Mutating an antibody Fv against a PadR family regulator

The starting design was an antibody Fv lying across a mostly helical face of a PadR family transcriptional regulator from Terriglobia. All structures and binding effects described here came from computation, not measurement.

Target: MSKQGPAGPRGSLFQGTLDLLVLRILTSGPQHGYAISRRLGELSGEWLQIDEGSLYPCLYRMEERGWVRSETALSENKRKARYYSLTGTGKRHLQLELDNWLQFRNVVENVIEKA

Starting Fv, numbered sequentially along each chain: VH: EVQLVQSGAEVKKPGASVKVSCKASGYIFTFSFTYWVRQAPGQGLEWIGEIFPADGDANFNEKFKSRATLTVDTSTSTAYLELSSLRSEDTAVYYCARPSDEDYWGQGTLVTVSS VL: DIQMTQSPSSLSASVGDRVTITCKASQNIKVGLAWFQQKPGKAPKGLIRSDGERLSGVPSRFSGSGSGTDFTLTISSLQPEDFATYYCQQDYDYPFTFGQGTKVEIK

Predicted structure:
């Protein structure tokens, strides 16, 4: 099994988990799509390899829901890029998802360890 | 239960600094936004800025950016707002808050700036 | 900065009245507007999230509507505990500005 096969890390992600991770990365400020993708790779030790083809539908959905907004600006290398940033609605949603995830993680760990 | 308990009222002279504390309990402080709002006597609400403790990243209303500092101490679950170069116009009640599905606000800290 | 203008700045109403407060944004903020209640001497209290949902524990007589630049808070049947000042806040873009407030007084 390769790192990116159909049964790999993407196949094991719970629905909505990508949303949580993207929103969490955006807490540090506006990011363009490539930067978000690279940051996911870095933080996961390259276990997650989310390309822009998978990421853009996620960002589009988030913008439709009002969780993020975007604008075009010049990147550090002076090229135009579309930057995404959290709205207050997005922060409220992230907060809910973080609270739920942390509770879920504790429940799962307790059952595994103490059952 | 979620609680945000702020430090007591302060009287300051113009040009001084003030540091308001906001101690959180009943939730995971490290992974929750804290934002700061003030209200001058008889006036409306004014958003000052926000911080996400895990990152230590802050966003400010530009009006305050040169004079305001937001910090956290995750070991005591406490957020701080420091405002320098105080003017009489800075007389206000200062609030901390946790945005989520259930907004929680501190009780407010009156800062009075008078000669 | 996105400016938020509330109307009216104050109103008088009786228990049982339907009350409507409007908030107008200086630019398109999509759905990014929240509503708060504040009683004298107390901290503000969230009512309606930017996604239009009531916060936990908020009575069903409170509802928010609108998108773009025009938003409305409605209290369908005013109760004695609803006499307060109401604020809108946009959370679409920094800084997250508030409206100037609407004071709801007993008639």
């Amino acid at each position: 099994m390769s790192k990116q096969g159909p049964a790999g890390p993407r196949g094991s992600l719970f629905q909505g988990t990508l949303d949580l991770l993207v929103l969490r990365i955006l807490t540090s400020g506006p990011q363009h799509g490539y930067a978000i993708s690279r940051r996911l790779g870095e933080l996961s030790g390259e276990w997650l390899q989310i390309d822009e083809g998978s990421l853009y539908p996620c960002l589009y959905r988030m913008e439709e829901r009002g969780w993020v907004r975007s604008e075009t600006a010049l990147s550090e290398n002076k090229r135009k890029a579309r930057y995404y940033s959290l709205t207050g609605t997005g922060k409220r949603h992230l907060q809910l998802e973080l609270d739920n995830w942390l509770q879920f993680r504790n429940v799962v760990e307790n059952v595994i360890e103490k059952a | 239960e979620v609680q945000l308990v702020q430090s007591g009222a302060e009287v300051k002279k113009p040009g001084a600094s003030v540091k308001v504390s906001c101690k959180a309990s009943g939730y995971i402080f490290t992974f929750s936004f804290t934002y700061w709002v003030r209200q001058a006597p008889g006036q409306g609400l004014e958003w000052i800025g926000e911080i996400f403790p895990a990152d230590g990243d802050a966003n400010f209303n530009e009006k305050f950016k040169s004079r305001a500092t937001l910090t956290v101490d995750t070991s005591t679950s406490t957020a701080y707002l420091e405002l320098s170069s105080l003017r009489s116009e800075d007389t206000a009640v200062y609030y901390c808050a946790r945005p989520s599905d259930e907004d929680y606000w501190g009780q407010g800290t009156l800062v009075t700036v008078s000669s | 900065d996105i400016q938020m203008t509330q109307s009216p700045s104050s109103l008088s109403a009786s228990v049982g009245d339907r009350v409507t407060i409007t908030c107008k944004a200086s630019q398109n903020i999509k759905v990014g507007l929240a509503w708060f209640q504040q009683k004298p001497g107390k901290a503000p209290k969230g009512l309606i999230r930017s996604d239009g949902e009531r916060l936990s524990g908020v009575p069903s007589r409170f509802s928010g509507s609108g998108s773009g630049t025009d938003f409305t808070l409605t209290i369908s049947s005013l109760q004695p505990e609803d006499f307060a000042t109401y604020y809108c806040q946009q959370d679409y873009d920094y800084p997250f500005t508030f409206g100037q407030g609407t004071k709801v007084e007993i008639k």

The main footing was the target helix running from Gly88 to Leu102. Heavy Glu50, Asp103 and Arg98 formed salt bridges with its Lys91, Arg92 and Asp99, respectively, while heavy CDR-H1 hydrogen-bonded to Gln95. CDR-H2 reached the target's Arg24 and Thr27, and light CDR-L3 covered Gly88, Thr89 and the strand residue Arg69. Each design below was built on the parent sequence, meaning the best one so far.

1. With light D91V and Y94Q, both in CDR-L3, predicted binding came out about equal to the parent's. Valine gave up the aspartate's hydrogen bonds to target Gly88 and Thr89, and glutamine lost the tyrosine's bond to Lys91. The Fv shifted, and new packing by heavy Phe31 may have compensated.

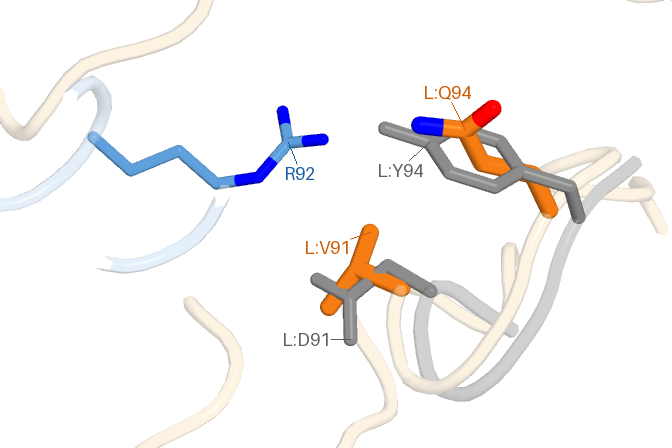
Light D91V and Y94Q near target Arg92, the old binder overlaid on the new pose, with old side chains gray, new ones orange and target residues blue. Dashes in these pictures mark polar contacts in a single prediction; only those that persist from model to model count as bonds in the text.

2. Heavy F31R and D57I brought no real change in predicted affinity. In CDR-H1, arginine lay against target Leu98 but lacked the phenylalanine's backbone hydrogen bond to Gln95. In CDR-H2, isoleucine packed against Ser28, which the aspartate had only grazed.

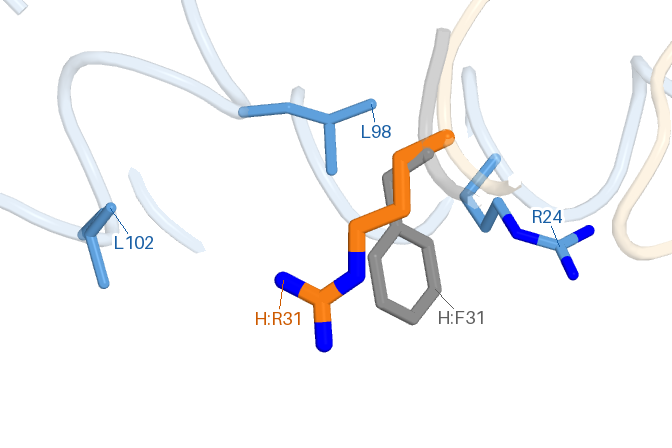
Heavy F31R with target Arg24, Leu98 and Leu102.

3. Carrying heavy F33Y and D103S, the Fv was predicted to bind much as before. Tyrosine kept the ring's contact with target Lys91 and the backbone bond to Gln95, but left Thr27. Serine dropped the CDR-H3 salt bridge to Arg92, suggesting that this pairing was dispensable.

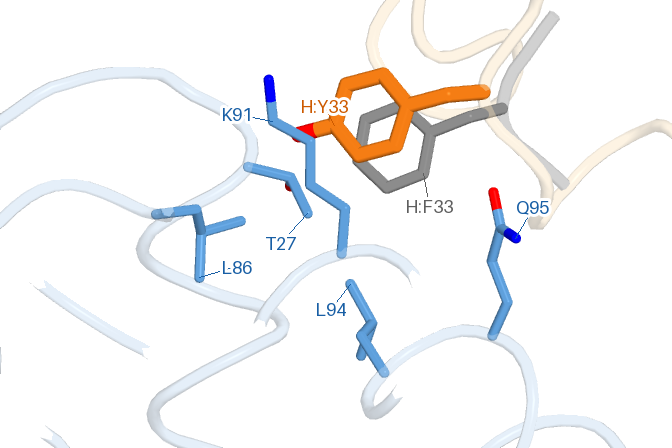
Heavy F33Y with target Thr27, Lys91 and Gln95.

4. With heavy F33H and Y35N in CDR-H1, predicted binding was weaker than the parent's. Histidine still met target Lys91 but lost Thr27 and the backbone bond to Gln95. Tyr35 had only brushed Arg92, and asparagine made no lasting contact. Shrinking both aromatic side chains may have loosened the loop's support.

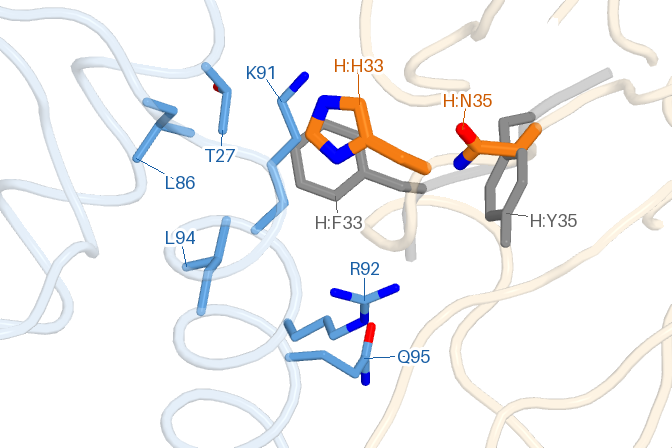
Heavy F33H and Y35N with target Thr27, Lys91, Arg92 and Gln95.

5. Heavy F52I with light D93E left computed affinity about level. The CDR-H2 phenylalanine had rested against target Arg24 and Leu98, whereas the smaller isoleucine settled on Thr27. Glutamate conserved the negative charge and the salt bridge to Arg69.

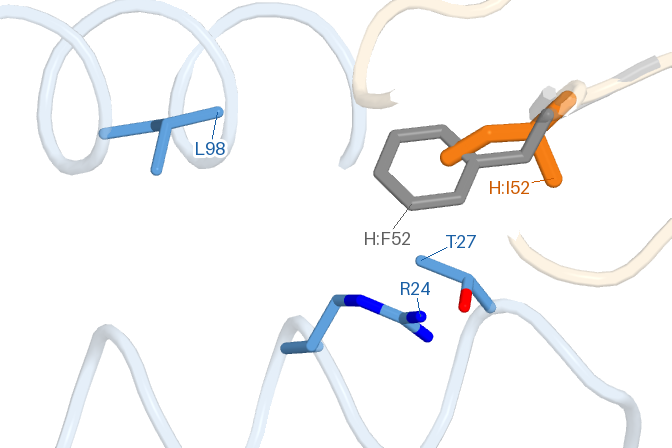
Heavy F52I with target Arg24, Thr27 and Leu98.

6. Given light D91N and Y92Q, the Fv was expected to bind about as readily as before. Neither amide held the target, so the original residues' contacts with Gly88, Thr89 and Arg69 vanished. As in design 1, the pose moved and heavy Phe31 picked up Arg24, Thr27 and Leu98, perhaps offsetting the loss.

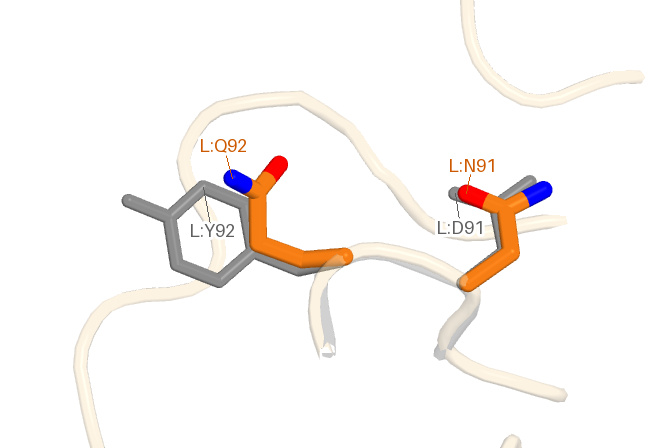
Light D91N and Y92Q, the old binder overlaid on the new pose, with no target residue near enough to draw.

7. With light Y92F and D93Y, modelled binding roughly matched the parent's. Phenylalanine retained the packing and backbone bond at target Arg69 and added Thr87. The new tyrosine lay against Arg69 without the aspartate's salt bridge, so an aromatic contact appeared to serve about as well as a charge.

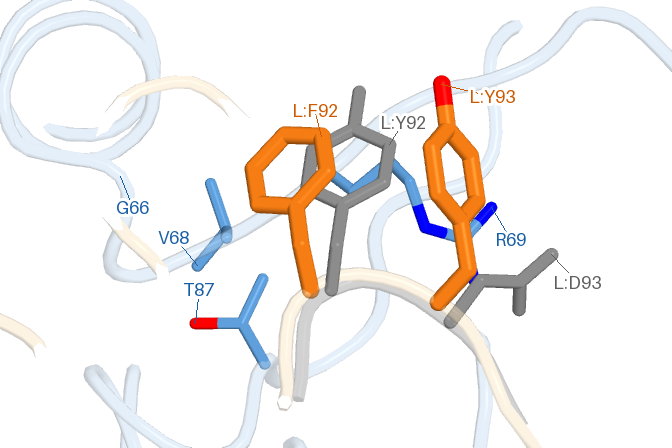
Light Y92F and D93Y with target Arg69 and Thr87.

8. Heavy P99R and light Y94I produced essentially no change in predicted affinity. The CDR-H3 proline had packed against target Arg92, while arginine made a backbone bond to Gln95 instead. Isoleucine, lacking a hydroxyl, lost the bond to Lys91. The pose shifted, again bringing heavy Phe31 onto Arg24, Thr27 and Leu98.

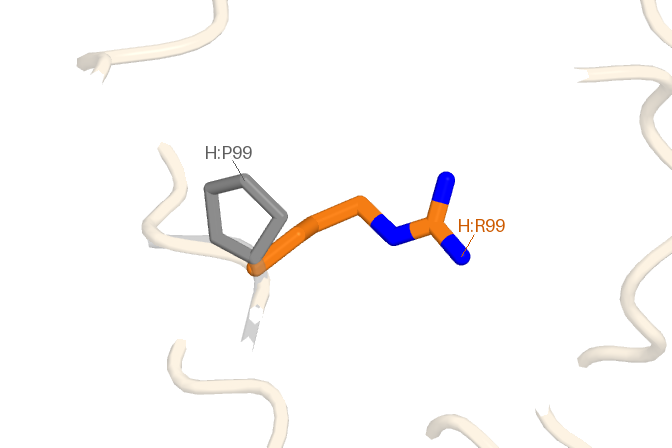
Heavy P99R, the old binder overlaid on the new pose, with no target residue near enough to draw.

9. With heavy S32A and light Y94Q, the Fv was predicted to bind as it had before. The serine's hydrogen bond to target Gln95 and the tyrosine's to Lys91 both dwindled to glancing contacts. Neither bond seemed essential, perhaps because water could satisfy these polar groups instead.

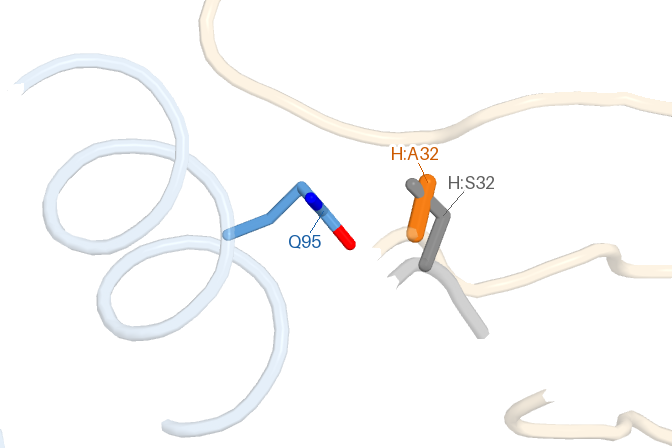
Heavy S32A with target Gln95.

10. For heavy F33H with light R49K, predicted binding stayed close to the parent's. Histidine kept the packing against target Thr27 and Lys91, though not the backbone bond to Gln95. The framework lysine stayed against Arg92 and added Thr89. Histidine's tolerance here pointed to Y35N, or its pairing with F33H, as the trouble in design 4.

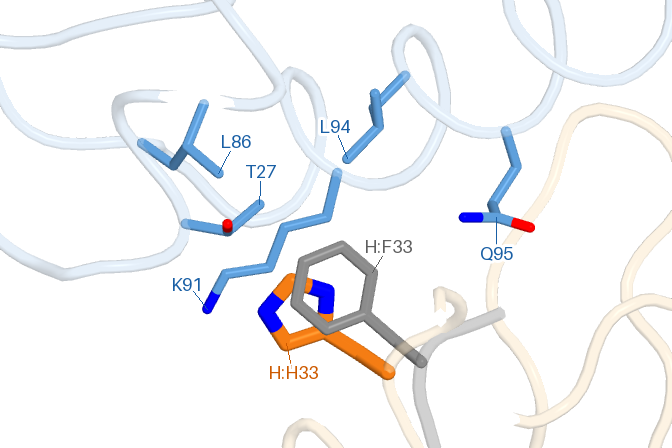
Heavy F33H with target Thr27, Lys91 and Gln95.

11. Heavy A54L and light D91G made little difference to computed affinity. Leucine in CDR-H2, like alanine, only skimmed target Arg24. Glycine gave up the aspartate side chain but made backbone-to-backbone bonds with Gly88 and Thr89, so the main chain apparently sufficed at the start of this helix.

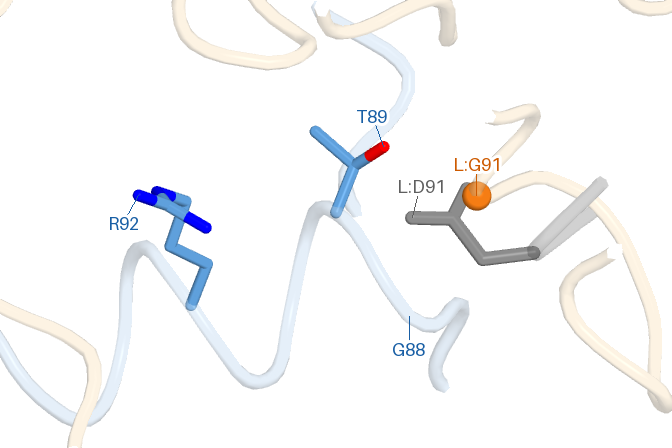
Light D91G with target Gly88, Thr89 and Arg92.

12. Bearing light D91G and D93G, the Fv was again predicted to bind like the parent. Gly91 held target Gly88 and Thr89 through its backbone, while Gly93 surrendered the salt bridge to Arg69. Neither CDR-L3 carboxylate appeared necessary.

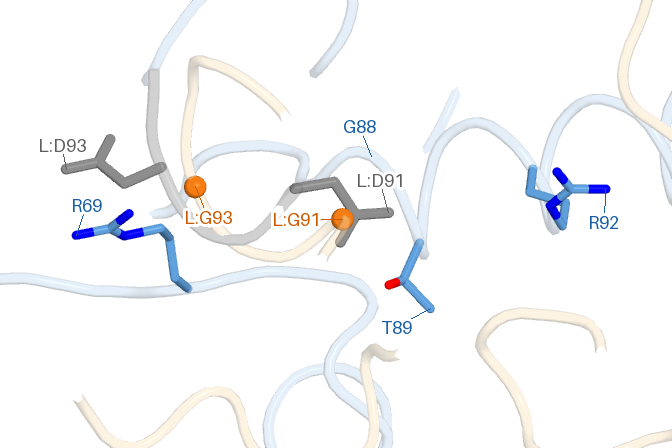
Light D91G and D93G with target Arg69, Gly88 and Thr89.

13. With heavy D57T and S100F, predicted binding was stronger than the parent's. The CDR-H3 serine had touched target Gln95 and made a backbone bond to Arg92; phenylalanine instead lay against Lys91 and Arg92, whose long aliphatic stems suit a ring. Thr57 only grazed Ser28, though heavy Asp55 gained a bond there and light Glu53 paired with Arg92. The ring was the likelier contributor, but neither mutation was tested alone. Both entered the parent sequence.

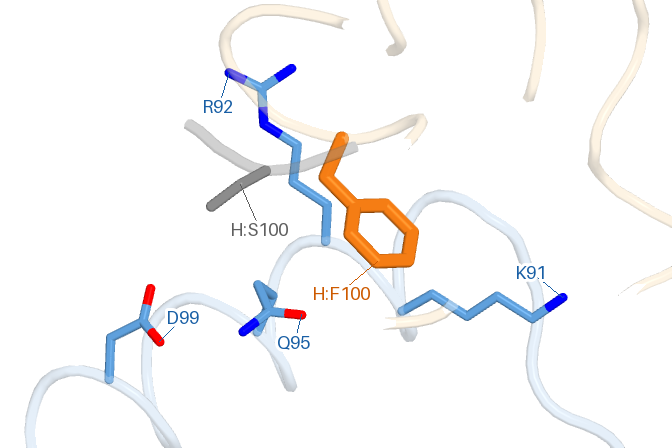
Heavy S100F with target Lys91, Arg92 and Gln95.

14. Heavy F52P and R98G left predicted affinity about where the new parent had it. Proline gave up most of the phenylalanine's packing against target Arg24, Thr27 and Leu98, and heavy Asp55 lost its salt bridge to Arg24. Arg98 had by now only fringed Gln95 and Asp99, so glycine removed little. Fresh contacts from heavy Asp101 to Arg92 and Gln95 may have compensated.

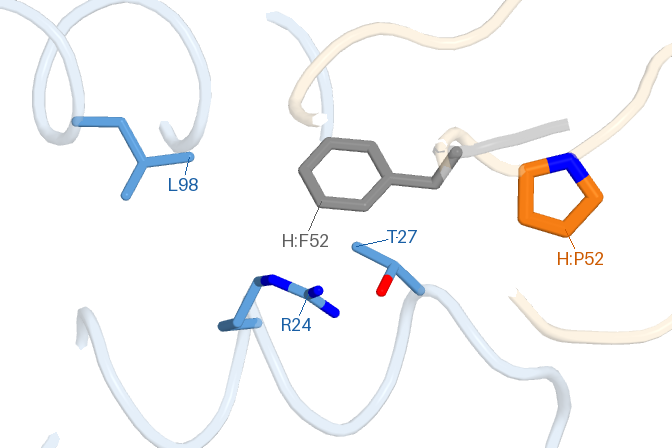
Heavy F52P with target Arg24, Thr27 and Leu98.

15. With heavy S32G and F33I, the Fv was predicted to bind far less readily. Glycine lost the serine's bond to target Gln95. Isoleucine kept Lys91 and gained a backbone bond to Gln95, but left Thr27 and Leu86; heavy Asp55 also lost its bonds to Thr27 and Ser28. Those changes alone hardly explained so large a drop. A flexible glycine beside a branched, ringless residue may have unsettled CDR-H1.

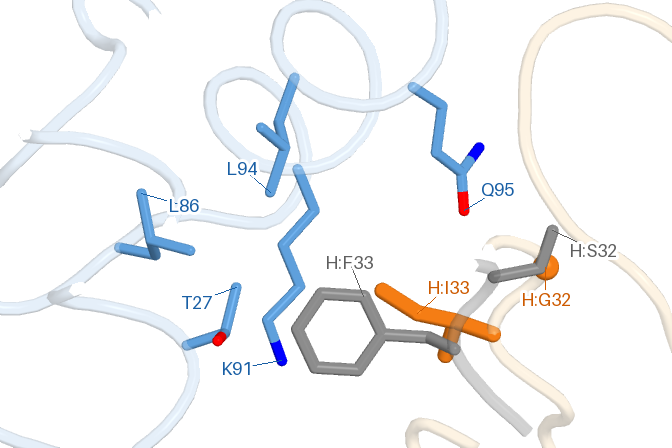
Heavy F33I and S32G with target Thr27, Leu86, Lys91 and Gln95.

16. With heavy I28P and light Y94F, computed binding was about equal to the parent's. Proline in CDR-H1 preserved the isoleucine's hydrophobic contact with target Leu102. Phenylalanine lost the bond to Lys91, once more suggesting that the light Tyr94 hydroxyl was optional.

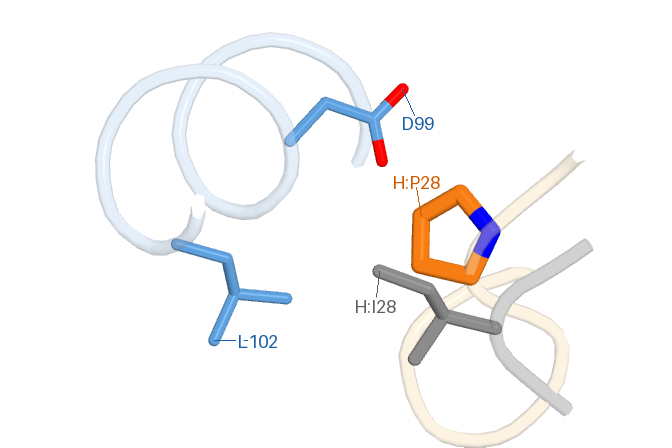
Heavy I28P with target Asp99 and Leu102.

17. Heavy F33Y and F100Y gave a gain in predicted affinity. Tyr100 kept target Lys91 and Arg92, extended to Gly88 and Gln95, and made a backbone bond to Arg92. Tyr33 left Thr27 and Leu86 but held Lys91 and gained a backbone bond to Gln95. Since F33Y had brought no gain in design 3, Tyr100's broader coverage was the more plausible cause, although the two may have cooperated. Both were kept.

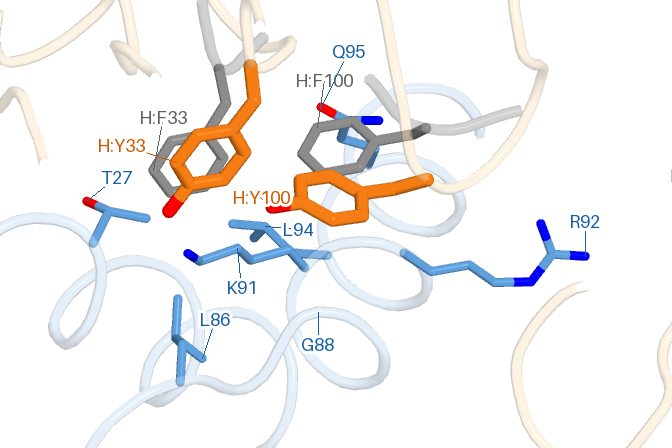
Heavy F100Y and F33Y with target Gly88, Lys91, Arg92 and Gln95.

Design 17 was the best overall, differing from the start by heavy F33Y, D57T and S100Y. It was predicted to bind far better, with a confidently modelled interface.

Final Fv: VH: EVQLVQSGAEVKKPGASVKVSCKASGYIFTFSYTYWVRQAPGQGLEWIGEIFPADGTANFNEKFKSRATLTVDTSTSTAYLELSSLRSEDTAVYYCARPYDEDYWGQGTLVTVSS VL: DIQMTQSPSSLSASVGDRVTITCKASQNIKVGLAWFQQKPGKAPKGLIRSDGERLSGVPSRFSGSGSGTDFTLTISSLQPEDFATYYCQQDYDYPFTFGQGTKVEIK

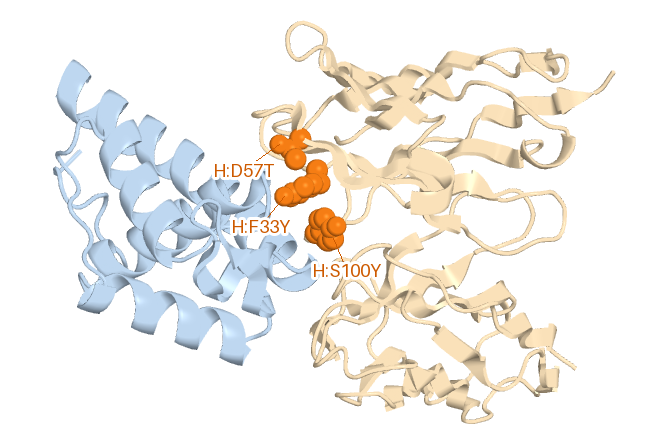
The final complex, with the target pale blue, the binder pale orange and side chains differing from the start as orange spheres.

For this target, the predictions favored aromatic packing around Lys91, Arg92 and Gln95: a ring at heavy 100 and another at heavy 33, with tyrosine at both in the best design. Around that core, acidic heavy Glu50, heavy Asp55 and light Glu53 paired with target Lys91, Arg24 and Arg92, respectively, and hydrophobic heavy Ile28, Phe31 and Phe52 covered Leu94, Leu98 and Leu102. Light 91 met Gly88 through its backbone, and light positions 91 to 94 accepted varied side chains without predicted gain, sometimes with a shifted pose. The predictions argued against stripping down CDR-H1, whether by pairing heavy Gly32 with Ile33 or heavy His33 with Asn35.